Student: How does a binder grip a site where exposed hydrophobic side chains lie among glutamates, lysines and open backbone edges? The target is a DUF4440 domain-containing protein: MTEQMESVDLALEAGQLPGVFARAYNSGSSTAVERLFDQEAIFIAEPGFALSGTELSRSVEETVAKGVPLTATPRHTYVTGDIALLIVDWAMDGTGRDGTPVKVHGTSTDVARRGPDGVWRYLIDSPNGTA

The starting design is an 89-residue minibinder: MRELTPEQRRRLLEILRRRARSLTPEQRREARRHVREMGREEARRMRRTGRATPKANRIQAAMANLAGFNPLFLPFTAPYLPDYAHAFQ

The predicted pose of the binder on its target:
């Protein structure tokens, strides 16, 4: 008898992380998205303007709640040991839950780290890092 | 933290000015209208609670569309936009 598996979408390879992130984000579950960040993660809103901890969690919760569809397309993945550099083309294109249209895009430069559980999570999320 | 430090506020203004340089005069006028429409009372509520009304969400979306702000950044910038309308002059 196969035991019931918890419905958890996680990245066992660094290159999977952007896809896993987009699916979690589009599911509307801020908990699923937050799970994809390393406990020490920082979000680089702009150079010199980093968020972490509860401020990062709040930003994720508010943004996921808007419900604008996200696509994330890996461009490059570079891995050394337990560290990866990810170059990802992303877009948010659609209408949010409140009926407001959004159409924005960018290219992130992200660092991911493989944890002791073998799971890759974002350590540095820099959504406009090529700007 | 609900409040940005003085350094973060200076950096935010610098960022807004940089973004504004890429806008046309018409786009700058549009950005100024959105910032003024937000209003100081709603901005203070957002800083305190971290949540936005439907009106504030619409304004955040318009600013993202206009100036290319990443949506994960907007919850932290929108509450301060009324203080920085001059960045879009």
């Amino acid at each position: 008898m196969t035991e019931q598996m918890e419905s958890v979408d996680l990245a066992l390879e660094a290159g999977q992380l952007p896809g896993v992130f987009a699916r979690a984000y589009n599911s509307g579950s801020s908990t699923a998205v937050e799970r994809l960040f390393d406990q020490e993660a920082i979000f680089i809103a702009e150079p010199g303007f980093a968020l972490s901890g509860t401020e990062l969690s709040r930003s994720v919760e508010e943004t996921v709640a808007k419900g604008v569809p996200l696509t994330a397309t890996p461009r490059h993945t570079y891995v050394t040991g337990d560290i990866a550099l990810l170059i990802v083309d992303w877009a948010m294109d659609g209408t949010g839950r409140d009926g407001t249209p959004v159409k924005v895009h960018g290219t992130s430069t992200d660092v991911a780290r493989r944890g002791p559980d073998g799971v890759w999570r974002y350590l540095i999320d820099s959504p406009n890092g090529t700007a | 933290m609900r409040e940005l430090t003085p350094e973060q506020r200076r950096r935010l203004l610098e960022i807004l000015r940089r973004r504004a340089r890429s806008l046309t005069p018409e786009q700058r006028r549009e950005a100024r209208r959105h910032v003024r429409e937000m209003g100081r009372e709603e901005a203070r509520r957002m800083r305190r609670t971290g949540r936005a009304t439907p009106k504030a969400n619409r304004i955040q979306a318009a600013m993202a569309n206009l100036a290319g702000f990443n949506p994960l950044f907007l919850p932290f910038t929108a509450p301060y936009l009324p203080d920085y309308a001059h960045a879009f002059q």

Tutor: It must cover the greasy patches without stranding polar groups. Every structure and binding verdict here comes from prediction, not measurement. Swaps are always in the binder, and each mutant is compared with the working design, the best so far.

Student: What about R47E+Q60S? R47 has no lasting contact, and Q60 grazes target K66.

Tutor: It underperforms in silico. The mutant cannot be placed reliably on the target, so the cause is unclear.

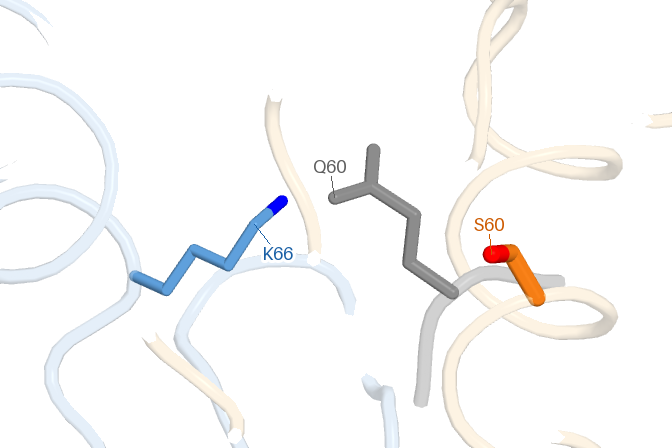
Q60S beside target K66, with the old side chain gray, the new one orange and target residues blue. Each close-up shows one of several predicted models, with close polar atoms joined by dashes; a bond that most other predictions lack is treated as absent in the text.

Student: And I15Q+N65H+L72F? I15 rests on target E46 and F49, N65 hydrogen-bonds to the target backbone at P101 and K103, and L72 sits against target F43, V60 and T63.

Tutor: Predicted binding is weaker, with no dependable pose. Three interface positions change together, so any could be responsible.

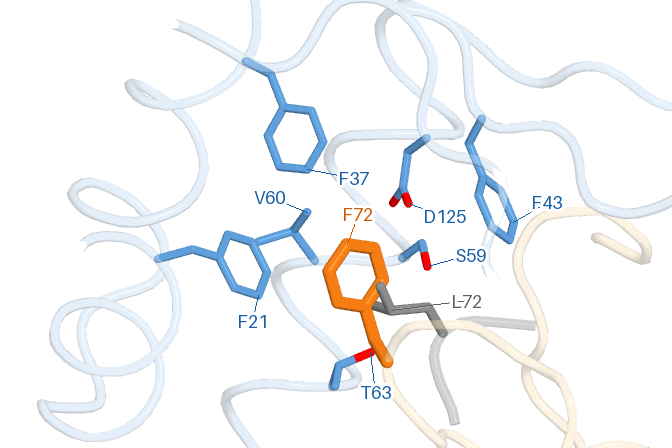
L72F among target F43, S59, V60 and T63.

Student: N70T alone? That loop asparagine lies against target W90 and P127.

Tutor: It scores below the working design. Its placement is uncertain, but branched threonine may suit this loop poorly.

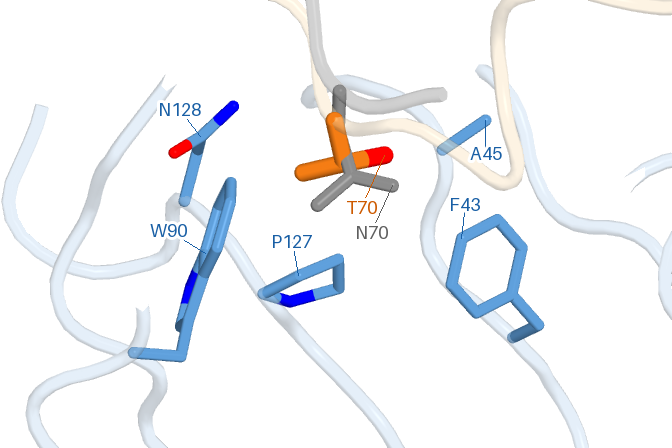
N70T near target F43, W90 and P127.

Student: R51P+N70H changes the same asparagine, plus a loop arginine that brushes target E62.

Tutor: This pair is predicted to weaken binding, and its contacts are unresolved. Position 70 may prefer asparagine, though the proline could also matter.

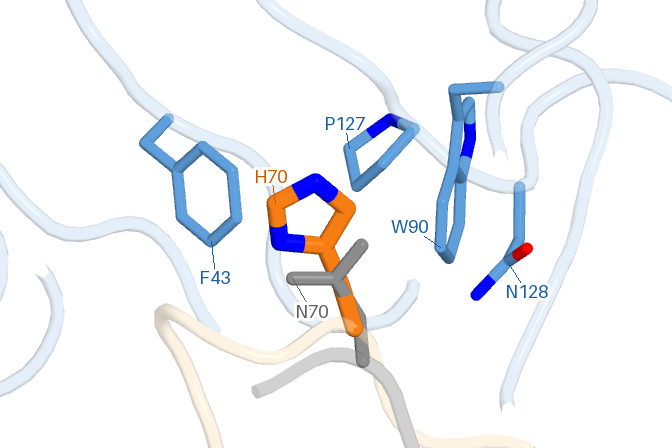
N70H near target F43, W90 and P127.

Student: R2K+A64L? R2 skims target E55 and R58, and A64 just reaches target V104.

Tutor: It underperforms in silico, without a trustworthy structure to explain why.

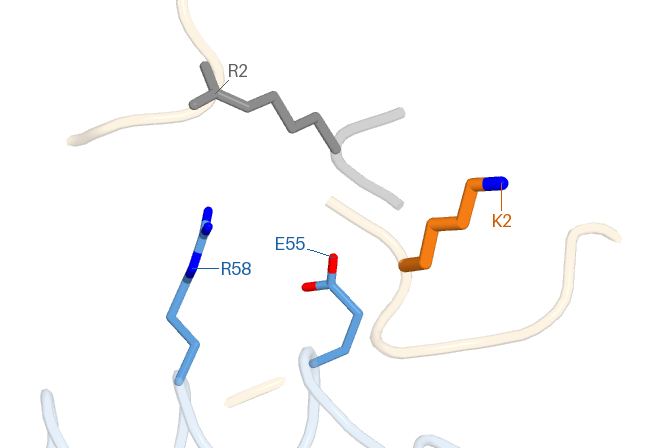
R2K, overlaid on the earlier design's pose, near target E55 and R58.

Student: What does I15V do? It shortens the helix 1 residue resting on target E46 and F49.

Tutor: It outperforms the working design in silico and is carried forward. Valine keeps both partners. Elsewhere, binder N70 meets target F43 and binder T77 meets target F49, while binder Q8 and P71 lose some packing. Perhaps the smaller side chain lets the interface settle differently.

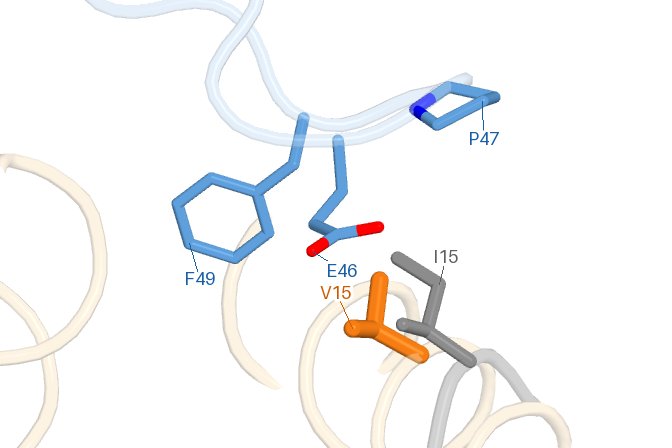
I15V beside target E46, P47 and F49.

Student: M1S+Q60E? M1 has no regular partner, and Q60 lightly touches target K66.

Tutor: Predicted binding is much weaker. Glutamate near lysine sounds attractive, but no reliable pose supports that pairing or explains the drop.

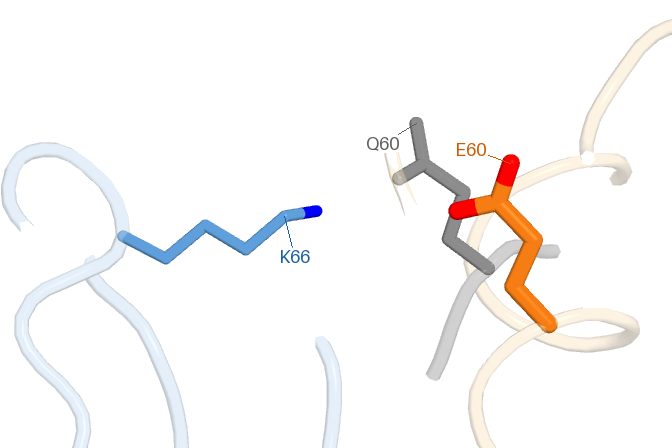
Q60E beside target K66.

Student: How about Q8R+P75Q? Q8 now hydrogen-bonds to target E55, and P75, in helix 4, leans on target E62.

Tutor: It scores far above the working design, and both swaps stay. R8 forms a salt bridge with target E55, lies on F49 and hydrogen-bonds to the backbone of A50. Q75 touches target S59 and E62 and hydrogen-bonds to K66. These gains probably outweigh the backbone hydrogen bonds lost from binder P71 and L72, though neither swap can be credited alone.

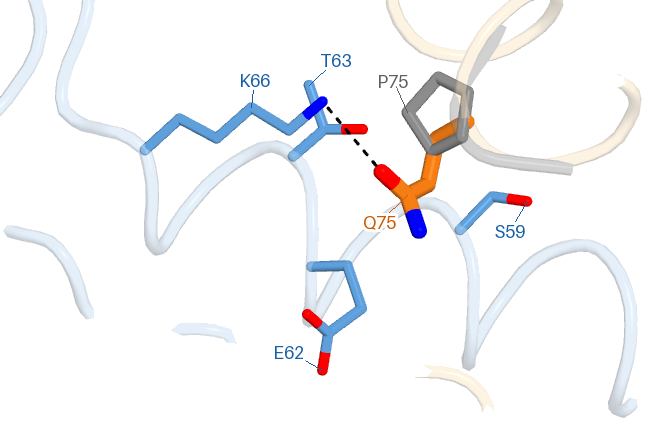
P75Q among target S59, E62, T63 and K66.

Student: L12A+R19K+Q60M? L12 covers target F49, R19 pairs with target E46, and Q60 now hydrogen-bonds to target K66.

Tutor: The mutant underperforms badly in silico. Its pose is unresolved, so lost hydrophobic cover and a lost hydrogen bond are only guesses.

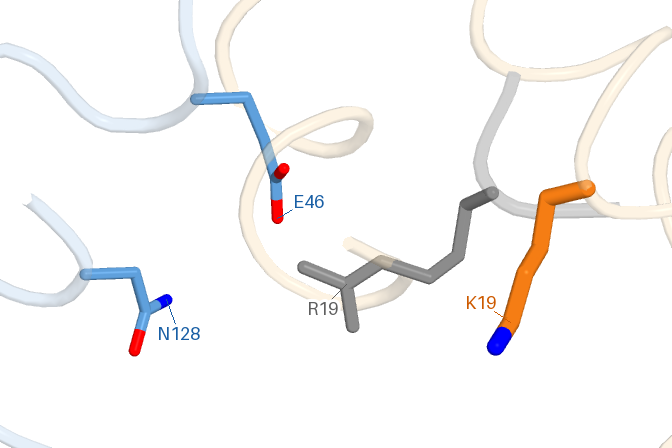
R19K, overlaid on the earlier design's pose, near target E46 and N128.

Student: V15L+R19K+F73Y? All three old residues contact target E46, and F73 also meets target A45 and F49.

Tutor: It scores far below the working design. L15 still meets target E46, but K19 hardly reaches it, and Y73 loses target F49. Extra bulk at 15 or 73 may disturb this shared patch.

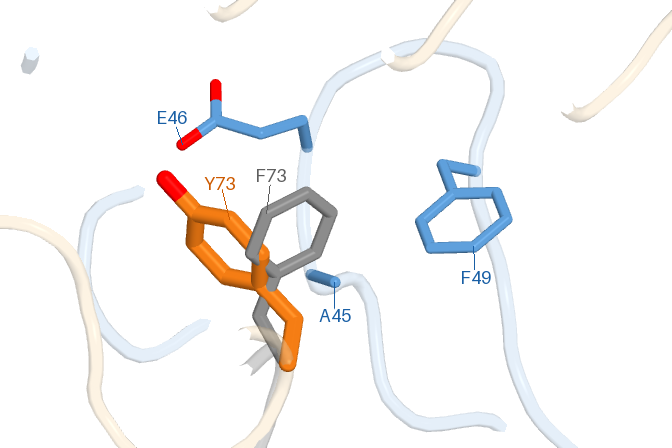
F73Y beside target A45, E46 and F49.

Student: And R11A+R19K+A31M? R11 now only grazes target G48 and F49, R19 has its salt bridge, and A31 makes no steady contact.

Tutor: Predicted binding is stronger, so all three join the working design. K19 keeps the bridge to target E46, A11 still grazes, and M31 stays clear. Binder R58 gains target T100, and the backbone of binder N70 hydrogen-bonds to target E46. Lysine evidently can serve at 19, but which swap helps is unclear.

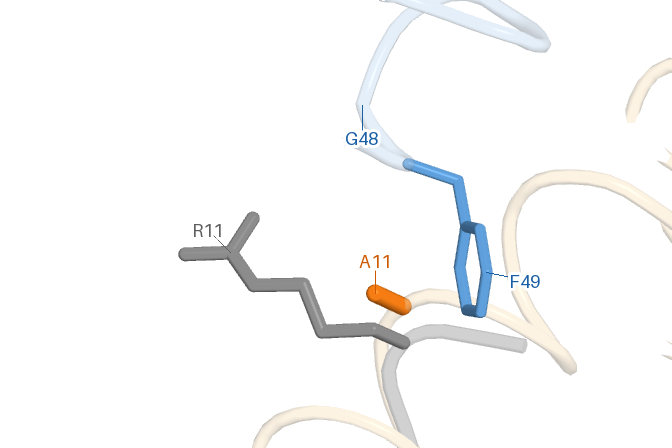
R11A near target G48 and F49.

Student: L72R alone? This helix 4 leucine nestles among target F43, S59, V60 and T63.

Tutor: That is predicted to weaken binding greatly. Arginine gains a salt bridge to target D125 but loses target V60. The bridge probably cannot repay the cost of putting a long, charged side chain in a partly hydrophobic pocket.

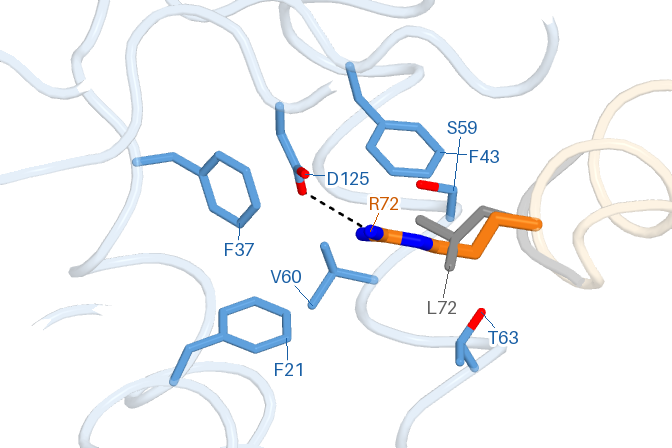
L72R among target F43, V60, T63 and D125.

Student: R18K+R21K+Q75L? R18 hydrogen-bonds to the backbone of target P47, R21 has no stable partner, and Q75 hydrogen-bonds to target K66.

Tutor: It scores far below the working design. K18 loses its contact, K21 makes none, and L75 merely rests against target E62 and K66. The missing hydrogen bonds are a plausible cause.

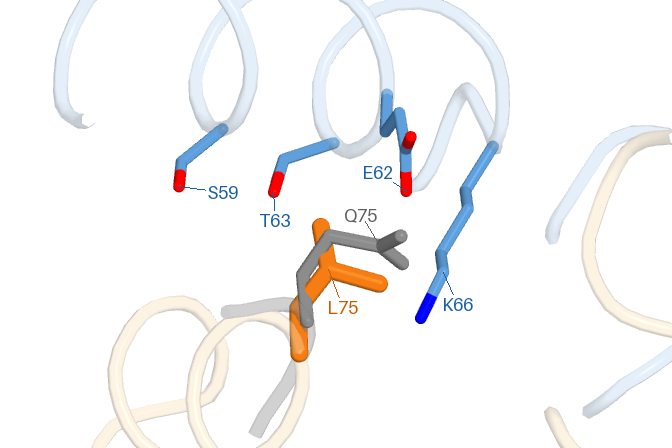
Q75L beside target E62 and K66.

Student: What about K19H, at the salt bridge to target E46?

Tutor: Predicted binding is far weaker. Histidine makes no lasting contact, and binder N57 and R58 lose contacts too. Being shorter and mostly neutral, it probably cannot replace lysine or arginine here.

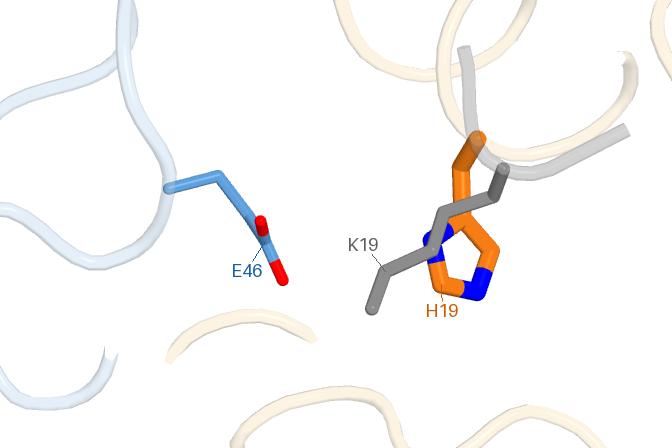
K19H beside target E46.

Student: R8Q+A62E+Q75N? R8 engages target F49, A50 and E55, A62 has no steady partner, and Q75 meets target E62 and K66.

Tutor: It underperforms by a wide margin in silico. Q8 retains only a hydrogen bond to target E55. N75 keeps both partners and adds target T63, while the new glutamate stays clear. Losing arginine's contacts seems the likeliest cause, though that swap is not isolated.

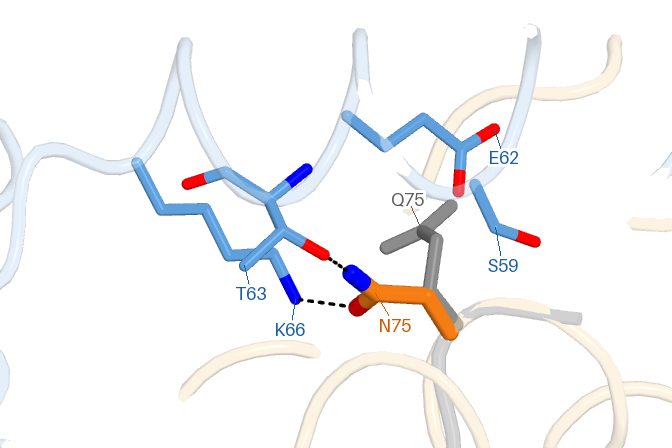
Q75N near target E62, T63 and K66.

Student: L12F+N65Q+Q75D? L12 lies on target F49, N65 bonds to the target's strand backbone, and Q75 bonds to target K66.

Tutor: This one scores below the working design. F12 keeps its partner and D75 forms a salt bridge with target K66, but Q65 loses the backbone hydrogen bonds. Its extra methylene may push the amide out of register.

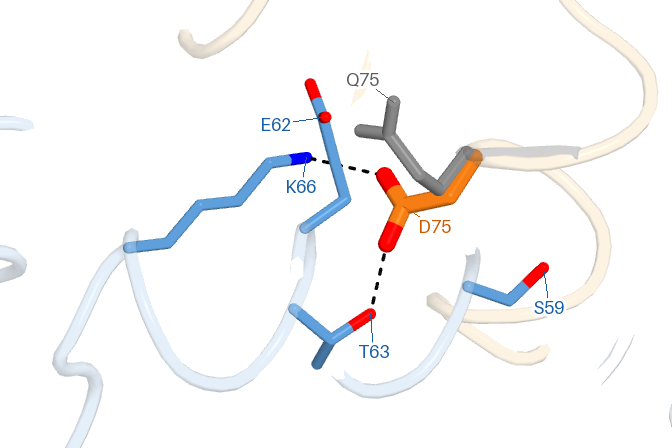
Q75D near target E62, T63 and K66.

Student: F73L+F76W? In helix 4, F73 covers target A45, E46 and F49, and F76 covers target F49, L51 and E55.

Tutor: Together they are predicted to weaken binding sharply. L73 keeps only target E46, whereas W76 retains its partners and hydrogen-bonds to target S59. Reduced packing at 73 may be responsible, although tryptophan's bulk could contribute.

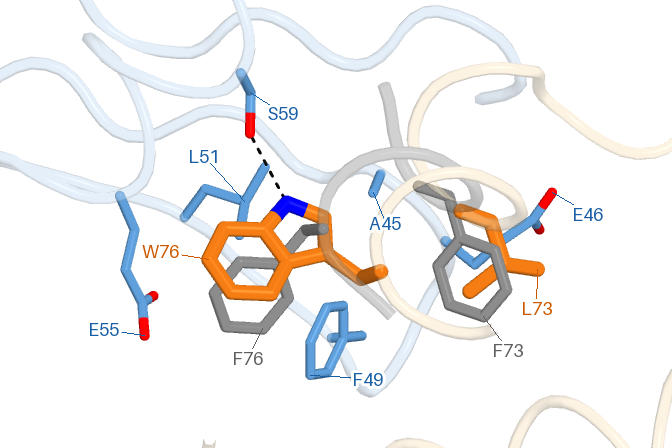
F76W and F73L among target A45, E46, F49, L51, E55 and S59.

Student: R8M+N65E? R8 holds target F49, A50 and E55, and N65 bonds to the backbone of target P101 and K103.

Tutor: It underperforms in silico. M8 keeps only target F49, E65 loses the backbone bonds, and binder K19 loses its salt bridge. Packing alone probably cannot make up for those polar contacts.

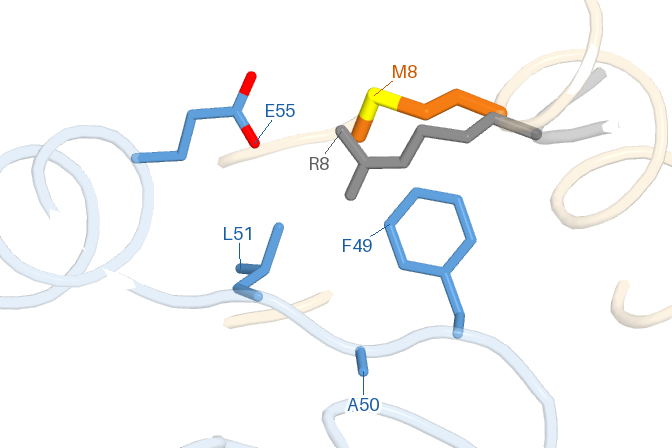
R8M beside target F49, A50, L51 and E55.

Student: Which design comes out best overall?

Tutor: The one carrying Q8R+R11A+I15V+R19K+A31M+P75Q. Its predicted binding is far stronger than the start's, and its interface is confidently modelled: MRELTPERRRALLEVLRRKARSLTPEQRREMRRHVREMGREEARRMRRTGRATPKANRIQAAMANLAGFNPLFLQFTAPYLPDYAHAFQ

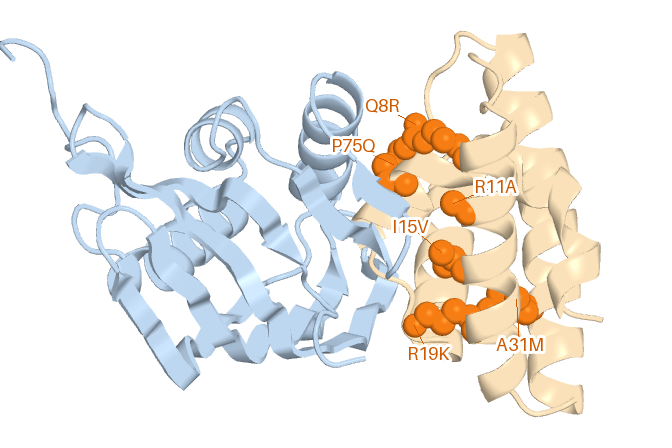
The whole final complex, with the target pale blue, the binder pale orange and side chains that differ from the start as orange spheres.

Student: So what does this target want from a binder?

Tutor: The predictions favor snug hydrophobic packing ringed by well-placed polar groups. On the binder, that means leucine at 72 against target F43 and V60, compact valine at 15, and L12, F73 and F76 around target F49. Long, positive side chains at binder positions 8 and 19 meet target E55 and E46. Binder R18 and N65 bond to the target backbone, Q75 reaches target K66, and asparagine suits the loop at 70.

Single swaps argue against arginine at 72, histidine at 19 and threonine at 70. Combined swaps suggest, less firmly, keeping the arginines at 8 and 18, the short amide at 65 and the phenylalanine at 73. The predictions also caution against buying a new salt bridge at the cost of existing packing or backbone hydrogen bonds.